# Reading a mixed surface: nanobody edits against an ArsR-type domain

The target was an HTH arsR-type domain-containing protein from Actinomycetes, a member of a family best known for DNA-binding transcription regulators. The site posed a chemical problem: greasy side chains sat among acidic and basic ones. A binder had to cover the oily part without stranding charges or polar groups. Ours was a nanobody, a single antibody domain that reaches its target mainly through three loops, CDR1, CDR2 and CDR3.

Every structure and every verdict on binding here was computed; nothing was measured at the bench.

Target sequence: MLRTPTDETRLRILAWLKEPPAAADGVTADAVAERFSLPRPVAVTHLRLLEATGMLRTSRSAGRVRYHRDDVRIAEVARMFEKGW

Starting nanobody: QVQLQESGGGLVQAGSSLRLACAATGSDIFILQVGWYRQAPGKQRGMVAIISFLGGTRYADSVKGRFTISRDNAKNTVYLQMNSLKPEDTATYYCHAYVVELDGDSYRYASYWGQGTQVTVSS

Backbone model:
Amino acid sequence: MLRTPTDETRLRILAWLKEPPAAADGVTADAVAERFSLPRPVAVTHLRLLEATGMLRTSRSAGRVRYHRDDVRIAEVARMFEKGW
Amino acid sequence: QVQLQESGGGLVQAGSSLRLACAATGSDIFILQVGWYRQAPGKQRGMVAIISFLGGTRYADSVKGRFTISRDNAKNTVYLQMNSLKPEDTATYYCHAYVVELDGDSYRYASYWGQGTQVTVSS
């Protein structure tokens, strides 16, 4: 794993969330931190940035916040900056 | 809070190539689009090439087939490969980034410009 490349890590988080079980259940900040060997505050920053764009949405399960991939919104944001803006 | 540093400009002869780089630094940002723009004296700043965070690209007609924009997400760096340079490509080249950045418990969209790098193509 390369040292802390910010944009690559966020893209890798999005890719991971396409795979079961993360696709079905979403992920917590702790799961991201563990998966990508990140300090928890860094994992939270990545998730907050993805949520701010709308690419992730949140739910509460068992008292914890879980982040879910929003494929419709990801496609919208991509189109906004590639052609259809 | 976000800084864009262009590099790779210079004086070259027509037909030569140059590779521009735009390195972004900053924390708590997500770069959604990076673009190269250019401005020659007495002209308006115009789009040259843009690339989105998913890799889609768009080019000005005047540079299609000669220029290629690419992104290295591991380095947060965007490149403009400029081939078959013409005197008409002489300009100051600016990097532009459109980002989401965190602001306390909220967020905002913001645009940032680099300081520019000069490209001069002599005949």

Numbering ran sequentially along each chain. In the starting model, the binder's Phe53 in CDR2 packed on target Met55, Val77 and Ala78. Phe30 in CDR1 lay against target Asp7, Arg10, Leu49, Leu50 and Met55, while Leu102 in CDR3 covered Thr45, Arg48 and Leu49. At the edge, binder Arg71 formed a salt bridge with target Asp7. This was our first template.

## Asp28Asn + Ile29Thr + Ile31Val + Leu32Val

This variant changed four CDR1 positions, and predicted affinity fell. The template stayed. Before the edits, Asp28 packed on target Thr45, the backbone of Ile29 hydrogen-bonded to Arg10, Ile31 grazed Asp7, and Leu32 packed on Thr53 and Phe81. The variant had no reliable modelled placement, so its new contacts could not be read. Smaller side chains at 31 and 32 may have covered less greasy surface, but the edits came together and none could be blamed alone.

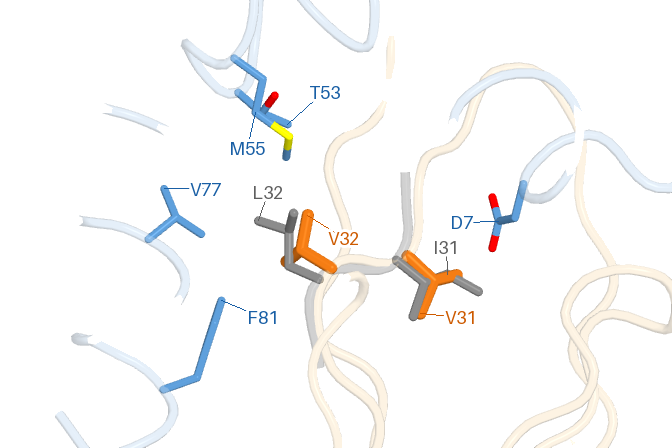
Close-up of Leu32Val and Ile31Val near target Asp7, Thr53, Met55, Val77 and Phe81, with the old side chains gray, the new ones orange and the target's residues blue. Each close-up shows one of several predicted models, with close polar atoms joined by dashes; the discussion ignores those that don't recur across predictions.

## Phe53Val + Gly55Asp + Arg58Leu + Tyr98Val

Next came three edits in CDR2 and one in CDR3. The modelled interaction became much weaker, and the template was kept. Phe53 had packed on target Met55, Val77 and Ala78, and Tyr98 on Phe81. Arg58 had only brushed Glu82, and Gly55 had no lasting contact. With no dependable pose, we could only infer that trading two aromatic rings for small valines left the oily patch less well filled. The separate effects stayed unknown.

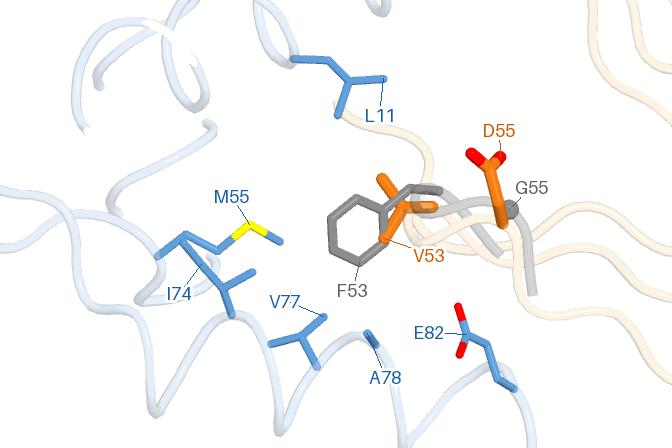
Close-up of Phe53Val and Gly55Asp, laid onto the earlier design's pose, with target Leu11, Met55, Ile74, Val77, Ala78 and Glu82.

## Tyr109Phe

This single CDR3 edit improved the modelled interface, so the variant became the template. Tyr109 had lightly touched target Ala52, Thr53 and Arg73; Phe109 packed on Thr53. Nearby, the backbone of binder Ser106 gained a hydrogen bond to target Arg48. Losing the polar hydroxyl probably let the ring settle more comfortably in its contact.

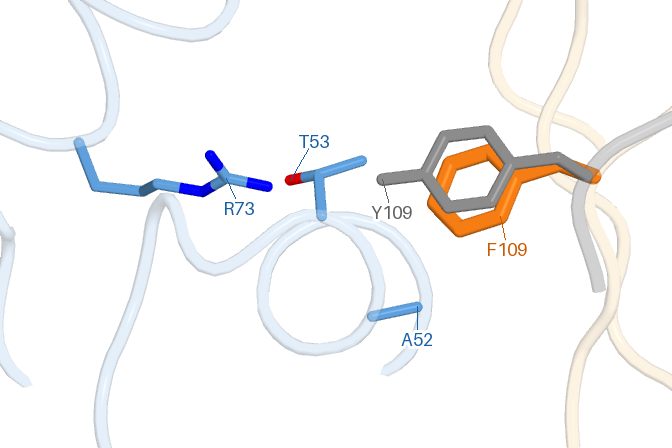
Close-up of Tyr109Phe with target Ala52, Thr53 and Arg73.

## Tyr107Arg

Also in CDR3, this edit was expected to hurt binding badly, and the template was unchanged. Tyr107 had packed on target Ala52. The arginine variant could not be placed with confidence. A likely reason was that a long, charged side chain suited the spot beside small, nonpolar Ala52 poorly.

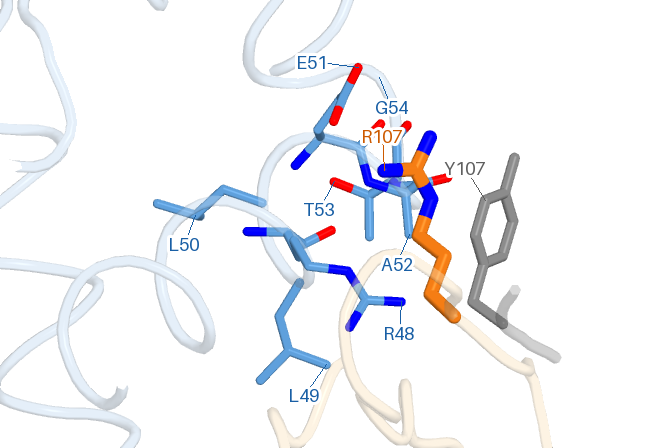
Close-up of Tyr107Arg, laid onto the earlier design's pose, with target Arg48, Leu49, Leu50, Glu51, Ala52, Thr53 and Gly54.

## Arg58Ser

Here a large charged residue in CDR2 became a small polar one, and predicted binding was essentially unchanged. The edit was not carried forward. Arg58 had made only light contact with target Glu82, Lys83 and Gly84, whereas the Ser58 side chain hydrogen-bonded to the backbone of Glu82. That new bond may simply have offset the loss of arginine's reach and charge.

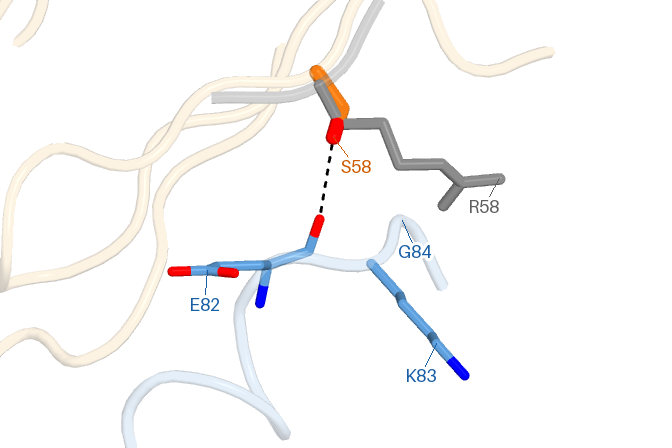
Close-up of Arg58Ser with target Glu82, Lys83 and Gly84.

## Tyr107Trp

Position 107 came up again, this time with a larger aromatic ring. Predicted affinity fell, and the template held. Trp107 still packed on target Ala52, so the direct contact survived. What went missing was next door: the Ser106 backbone bond to Arg48 and the packing of Phe109 on Thr53. The extra bulk probably disturbed those neighbours.

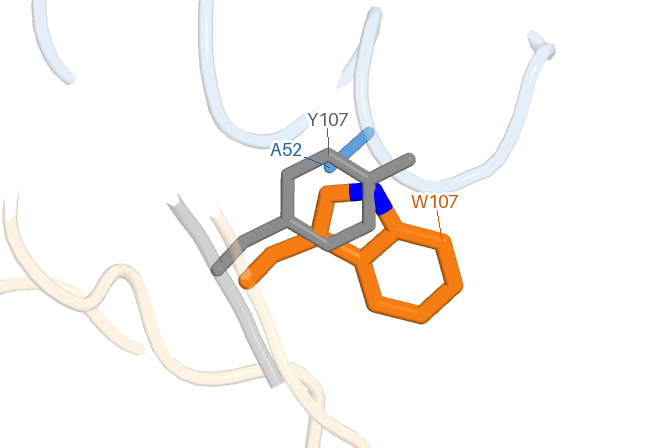
Close-up of Tyr107Trp with target Ala52.

## Ser106Gln

With this CDR3 edit, the modelled interaction weakened, and we kept the template. Ser106 had used its backbone to hydrogen-bond to target Arg48; Gln106 merely skimmed that arginine. Phe109 also lost its packing on Thr53. Glutamine could form hydrogen bonds of its own, but its longer side chain may have upset a contact that had depended on the backbone.

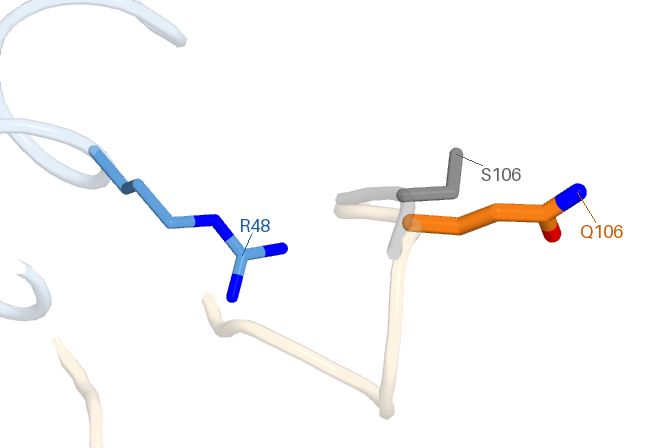
Close-up of Ser106Gln with target Arg48.

## Phe53Thr

This was the single-edit test of the CDR2 phenylalanine. Predicted binding was greatly reduced, and the template stayed. Phe53 had packed on target Met55, Val77 and Ala78; the threonine variant gave no trustworthy arrangement. Threonine is smaller and more polar, so it was probably a poor substitute against that greasy surface.

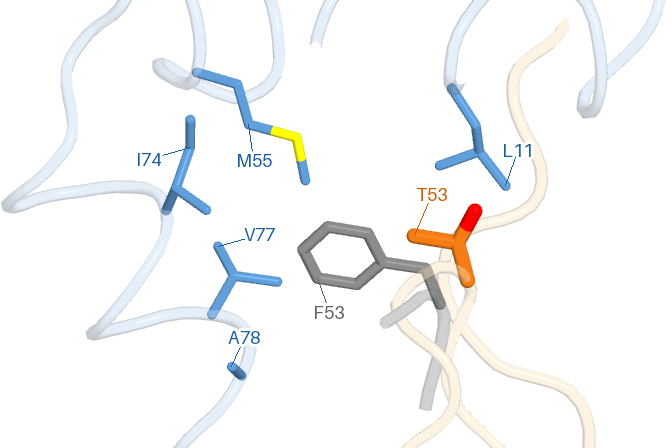
Close-up of Phe53Thr with target Leu11, Met55, Ile74, Val77 and Ala78.

## Ile29Thr + Phe30Leu + Gly104Asp + Tyr107Trp

This variant combined two CDR1 edits with two in CDR3. The modelled interface deteriorated sharply, and nothing was carried forward. The template had backbone bonds from Ile29 to target Arg10 and from Gly104 to Arg48. Phe30 packed on Arg10, Leu49, Leu50 and Met55, and Tyr107 on Ala52. Tyr107Trp had already looked unfavorable alone, but the larger drop could not be divided among the other edits, and the model offered no clear pose to help.

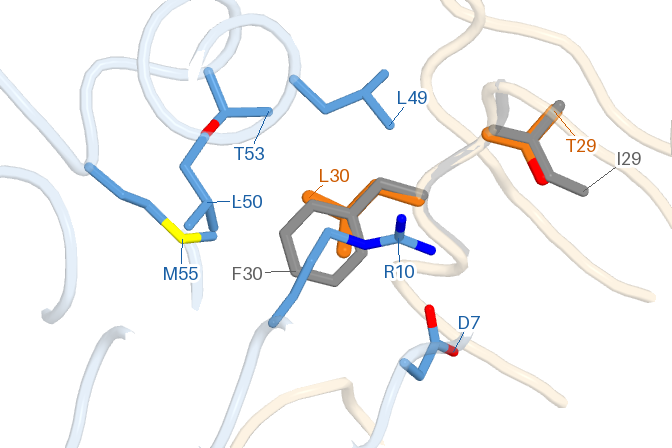
Close-up of Phe30Leu and Ile29Thr with target Asp7, Arg10, Leu49, Leu50, Thr53 and Met55.

## Ser111His

Near the end of CDR3, serine became histidine, and predicted affinity stayed about level. The template was retained. Ser111 had scarcely met target Trp85, while His111 packed on it, a plausible pairing of aromatic rings. The side chain of Arg58 also gained a hydrogen bond to the backbone of Glu82, but Phe53 lost its packing on Ala78. These gains and losses may have cancelled.

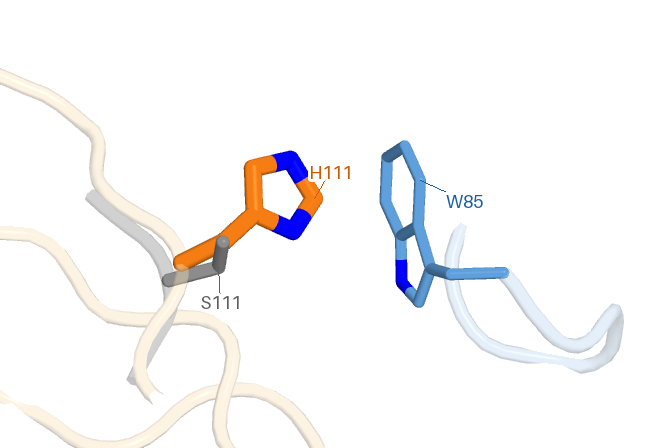
Close-up of Ser111His with target Trp85.

## Leu32Lys + Tyr107Phe

One edit in CDR1 and one in CDR3 were expected to hurt binding severely together, so the template remained. Leu32 had packed on target Thr53 and Phe81, and Tyr107 on Ala52. The variant lacked a convincing pose. Placing lysine's charge against the Phe81 surface was a reasonable suspect, though the pair did not isolate it.

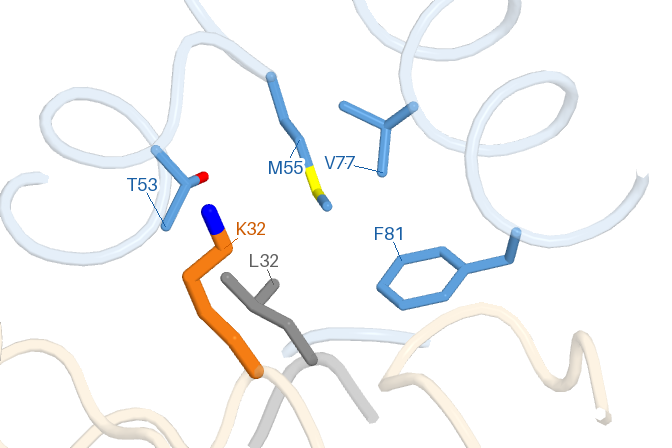
Close-up of Leu32Lys with target Thr53, Met55, Val77 and Phe81.

## Ile29Phe + Phe30Met + Arg58Lys + Ser111Asn

This group spanned all three loops. Predicted binding improved, and all four edits entered the template. Ile29 gave up its backbone bond to target Arg10, and Phe29 only lightly met Arg10 and Leu49. Met30 kept packing on Arg10, Leu49 and Leu50, exchanging Met55 for Thr53. Neither Lys58 nor Asn111 held a steady contact. Phe53 gained packing on Asp7, Arg10 and Leu11, while Gln33 lost side-chain bonds to the backbone of Phe81 and Lys83, and Ile50 lost packing on Lys83. The broader reach of Phe53 may have helped, but no single edit earned the credit.

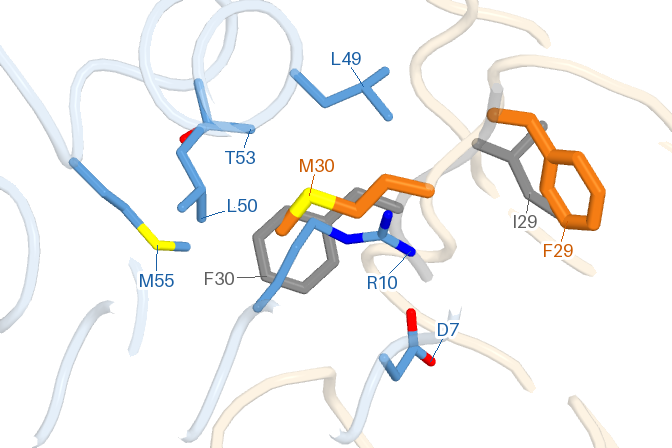
Close-up of Phe30Met and Ile29Phe with target Asp7, Arg10, Leu49, Leu50, Thr53 and Met55.

## Leu102Pro

Proline in CDR3 lowered predicted affinity, and the template stood. Leu102 had packed on target Thr45, Arg48 and Leu49; Pro102 had no lasting contact. The backbone bonds from Gly104 and Ser106 to Arg48 vanished too. Gains elsewhere, including a salt bridge from binder Arg71 to target Asp7, evidently did not compensate. Proline's rigid ring probably disturbed the loop.

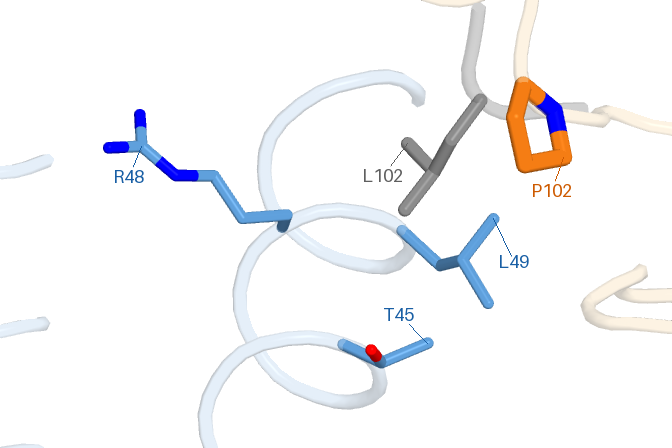
Close-up of Leu102Pro with target Thr45, Arg48 and Leu49.

## Gln33Gly

This edit removed a whole side chain from CDR1. The modelled interaction grew stronger, and the variant became the template. Gln33 had packed on target Phe81, which Gly33 barely met. Meanwhile Phe53 dropped Asp7 and Arg10 and took up packing on Ile74, Val77 and Ala78; Met30 lost Thr53. Removing a polar side chain may have let the phenylalanine favor the greasier surface.

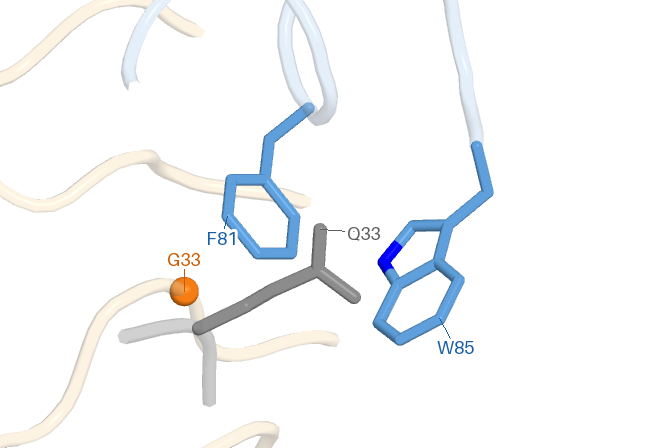
Close-up of Gln33Gly with target Phe81 and Trp85.

## Leu32Val + Gly33Ala + Gly56Ser + Glu101Asp

Across the three loops, these edits together reduced predicted binding, so the template was kept. Val32 packed on target Trp85 instead of Thr53, Val77 and Phe81. Ala33 packed on Phe81 and Trp85, Ser56 gained Phe81, and Asp101 still only grazed Leu49. Asp28 even gained a salt bridge with target Arg3. Yet Phe53 lost Ile74, Val77 and Ala78, which may have outweighed the additions. The edits could not be ranked individually.

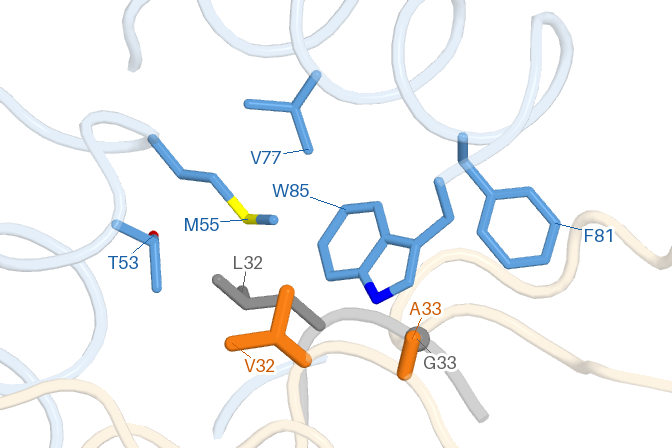
Close-up of Leu32Val and Gly33Ala with target Thr53, Met55, Val77, Phe81 and Trp85.

## Ile50His + Phe53His + His96Tyr + Leu102Trp

With two edits in CDR2 and two in CDR3, the modelled interface worsened drastically. The template remained. Ile50 had packed on target Phe81, Gly84 and Trp85; Phe53 on Met55, Ile74, Val77 and Ala78; His96 on Trp85; and Leu102 on Thr45, Arg48 and Leu49. No usable pose emerged. More polar histidines at 50 and 53 probably suited those greasy contacts less well, but their shares were inseparable.

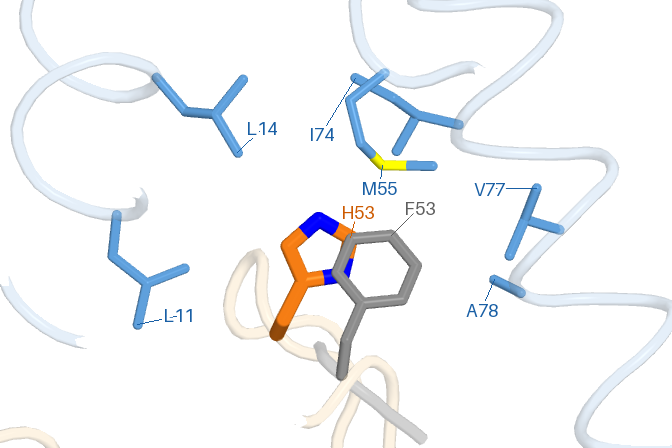
Close-up of Phe53His with target Leu11, Leu14, Met55, Ile74, Val77 and Ala78.

## Tyr107Ser + Ala110Pro

Both edits lay in CDR3. Predicted affinity rose, and the pair was carried forward. Tyr107 had packed on target Ala52, whereas Ser107 barely reached it; position 110 had no steady contact before or after. Ile50 and Ser52 gained packing on Glu82, and Ser52 also hydrogen-bonded to it. Leu32 lost Thr53, and His96 lost its packing on Trp85. The small serine may have relieved crowding, but the contacts did not show which edit mattered.

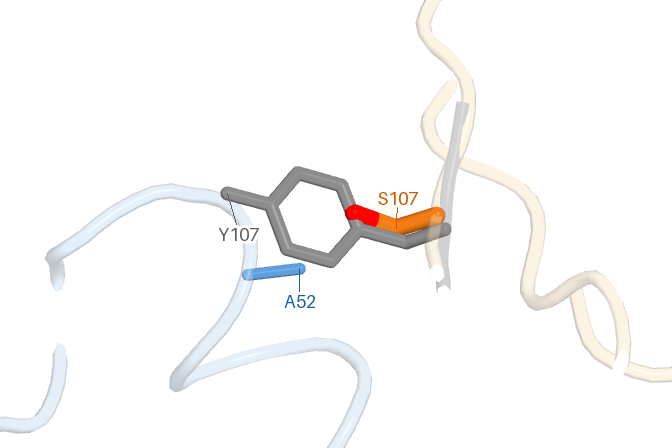
Close-up of Tyr107Ser with target Ala52.

## The strongest prediction

That last variant was the overall best, with predicted binding far stronger than that of the starting nanobody.

Final nanobody: QVQLQESGGGLVQAGSSLRLACAATGSDFMILGVGWYRQAPGKQRGMVAIISFLGGTKYADSVKGRFTISRDNAKNTVYLQMNSLKPEDTATYYCHAYVVELDGDSSRFPNYWGQGTQVTVSS

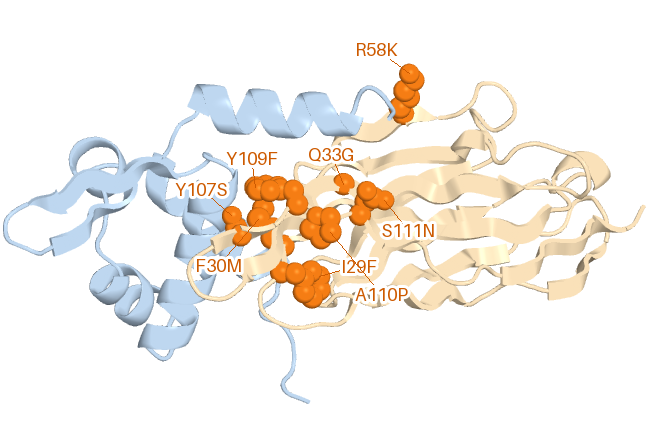
The whole final complex, with the target pale blue, the binder pale orange and the side chains that differ from the start shown as orange spheres.

## What this target wants from a binder

The predictions favored a large, greasy aromatic at position 53. In the final model, Phe53 covered target Met55, Ile74, Val77 and Ala78. Threonine alone was predicted to be much worse, and valine and histidine appeared only in groups that failed to improve on the template.

Around that anchor, they favored nonpolar side chains at 30, 32 and 102. Met30 covered Arg10, Leu49, Leu50 and Met55; Leu32 met Phe81; Leu102 met Thr45, Arg48 and Leu49. Proline at 102 was unfavorable by itself. The cases against valine or lysine at 32 and tryptophan at 102 were less certain, because other edits came with them.

In CDR3, phenylalanine suited 109 better than tyrosine. Serine at 106 was preferred to glutamine, and position 107 did not reward added bulk or charge: tryptophan and arginine each hurt alone, while serine appeared in an improved pair. In CDR1, glycine at 33 beat glutamine, perhaps by leaving its neighbours room.

At the polar rim, position 58 was tolerant: serine matched arginine, and lysine came in with a favorable group, its side chain finally bonding to the backbone of target Lys83. Ser52 met Glu82, and the backbone of Gly104 met Arg48. The predictions therefore favored a greasy center, small residues where the loops were crowded, and polar groups at the edge. They advised against trading away the central packing for new contacts elsewhere.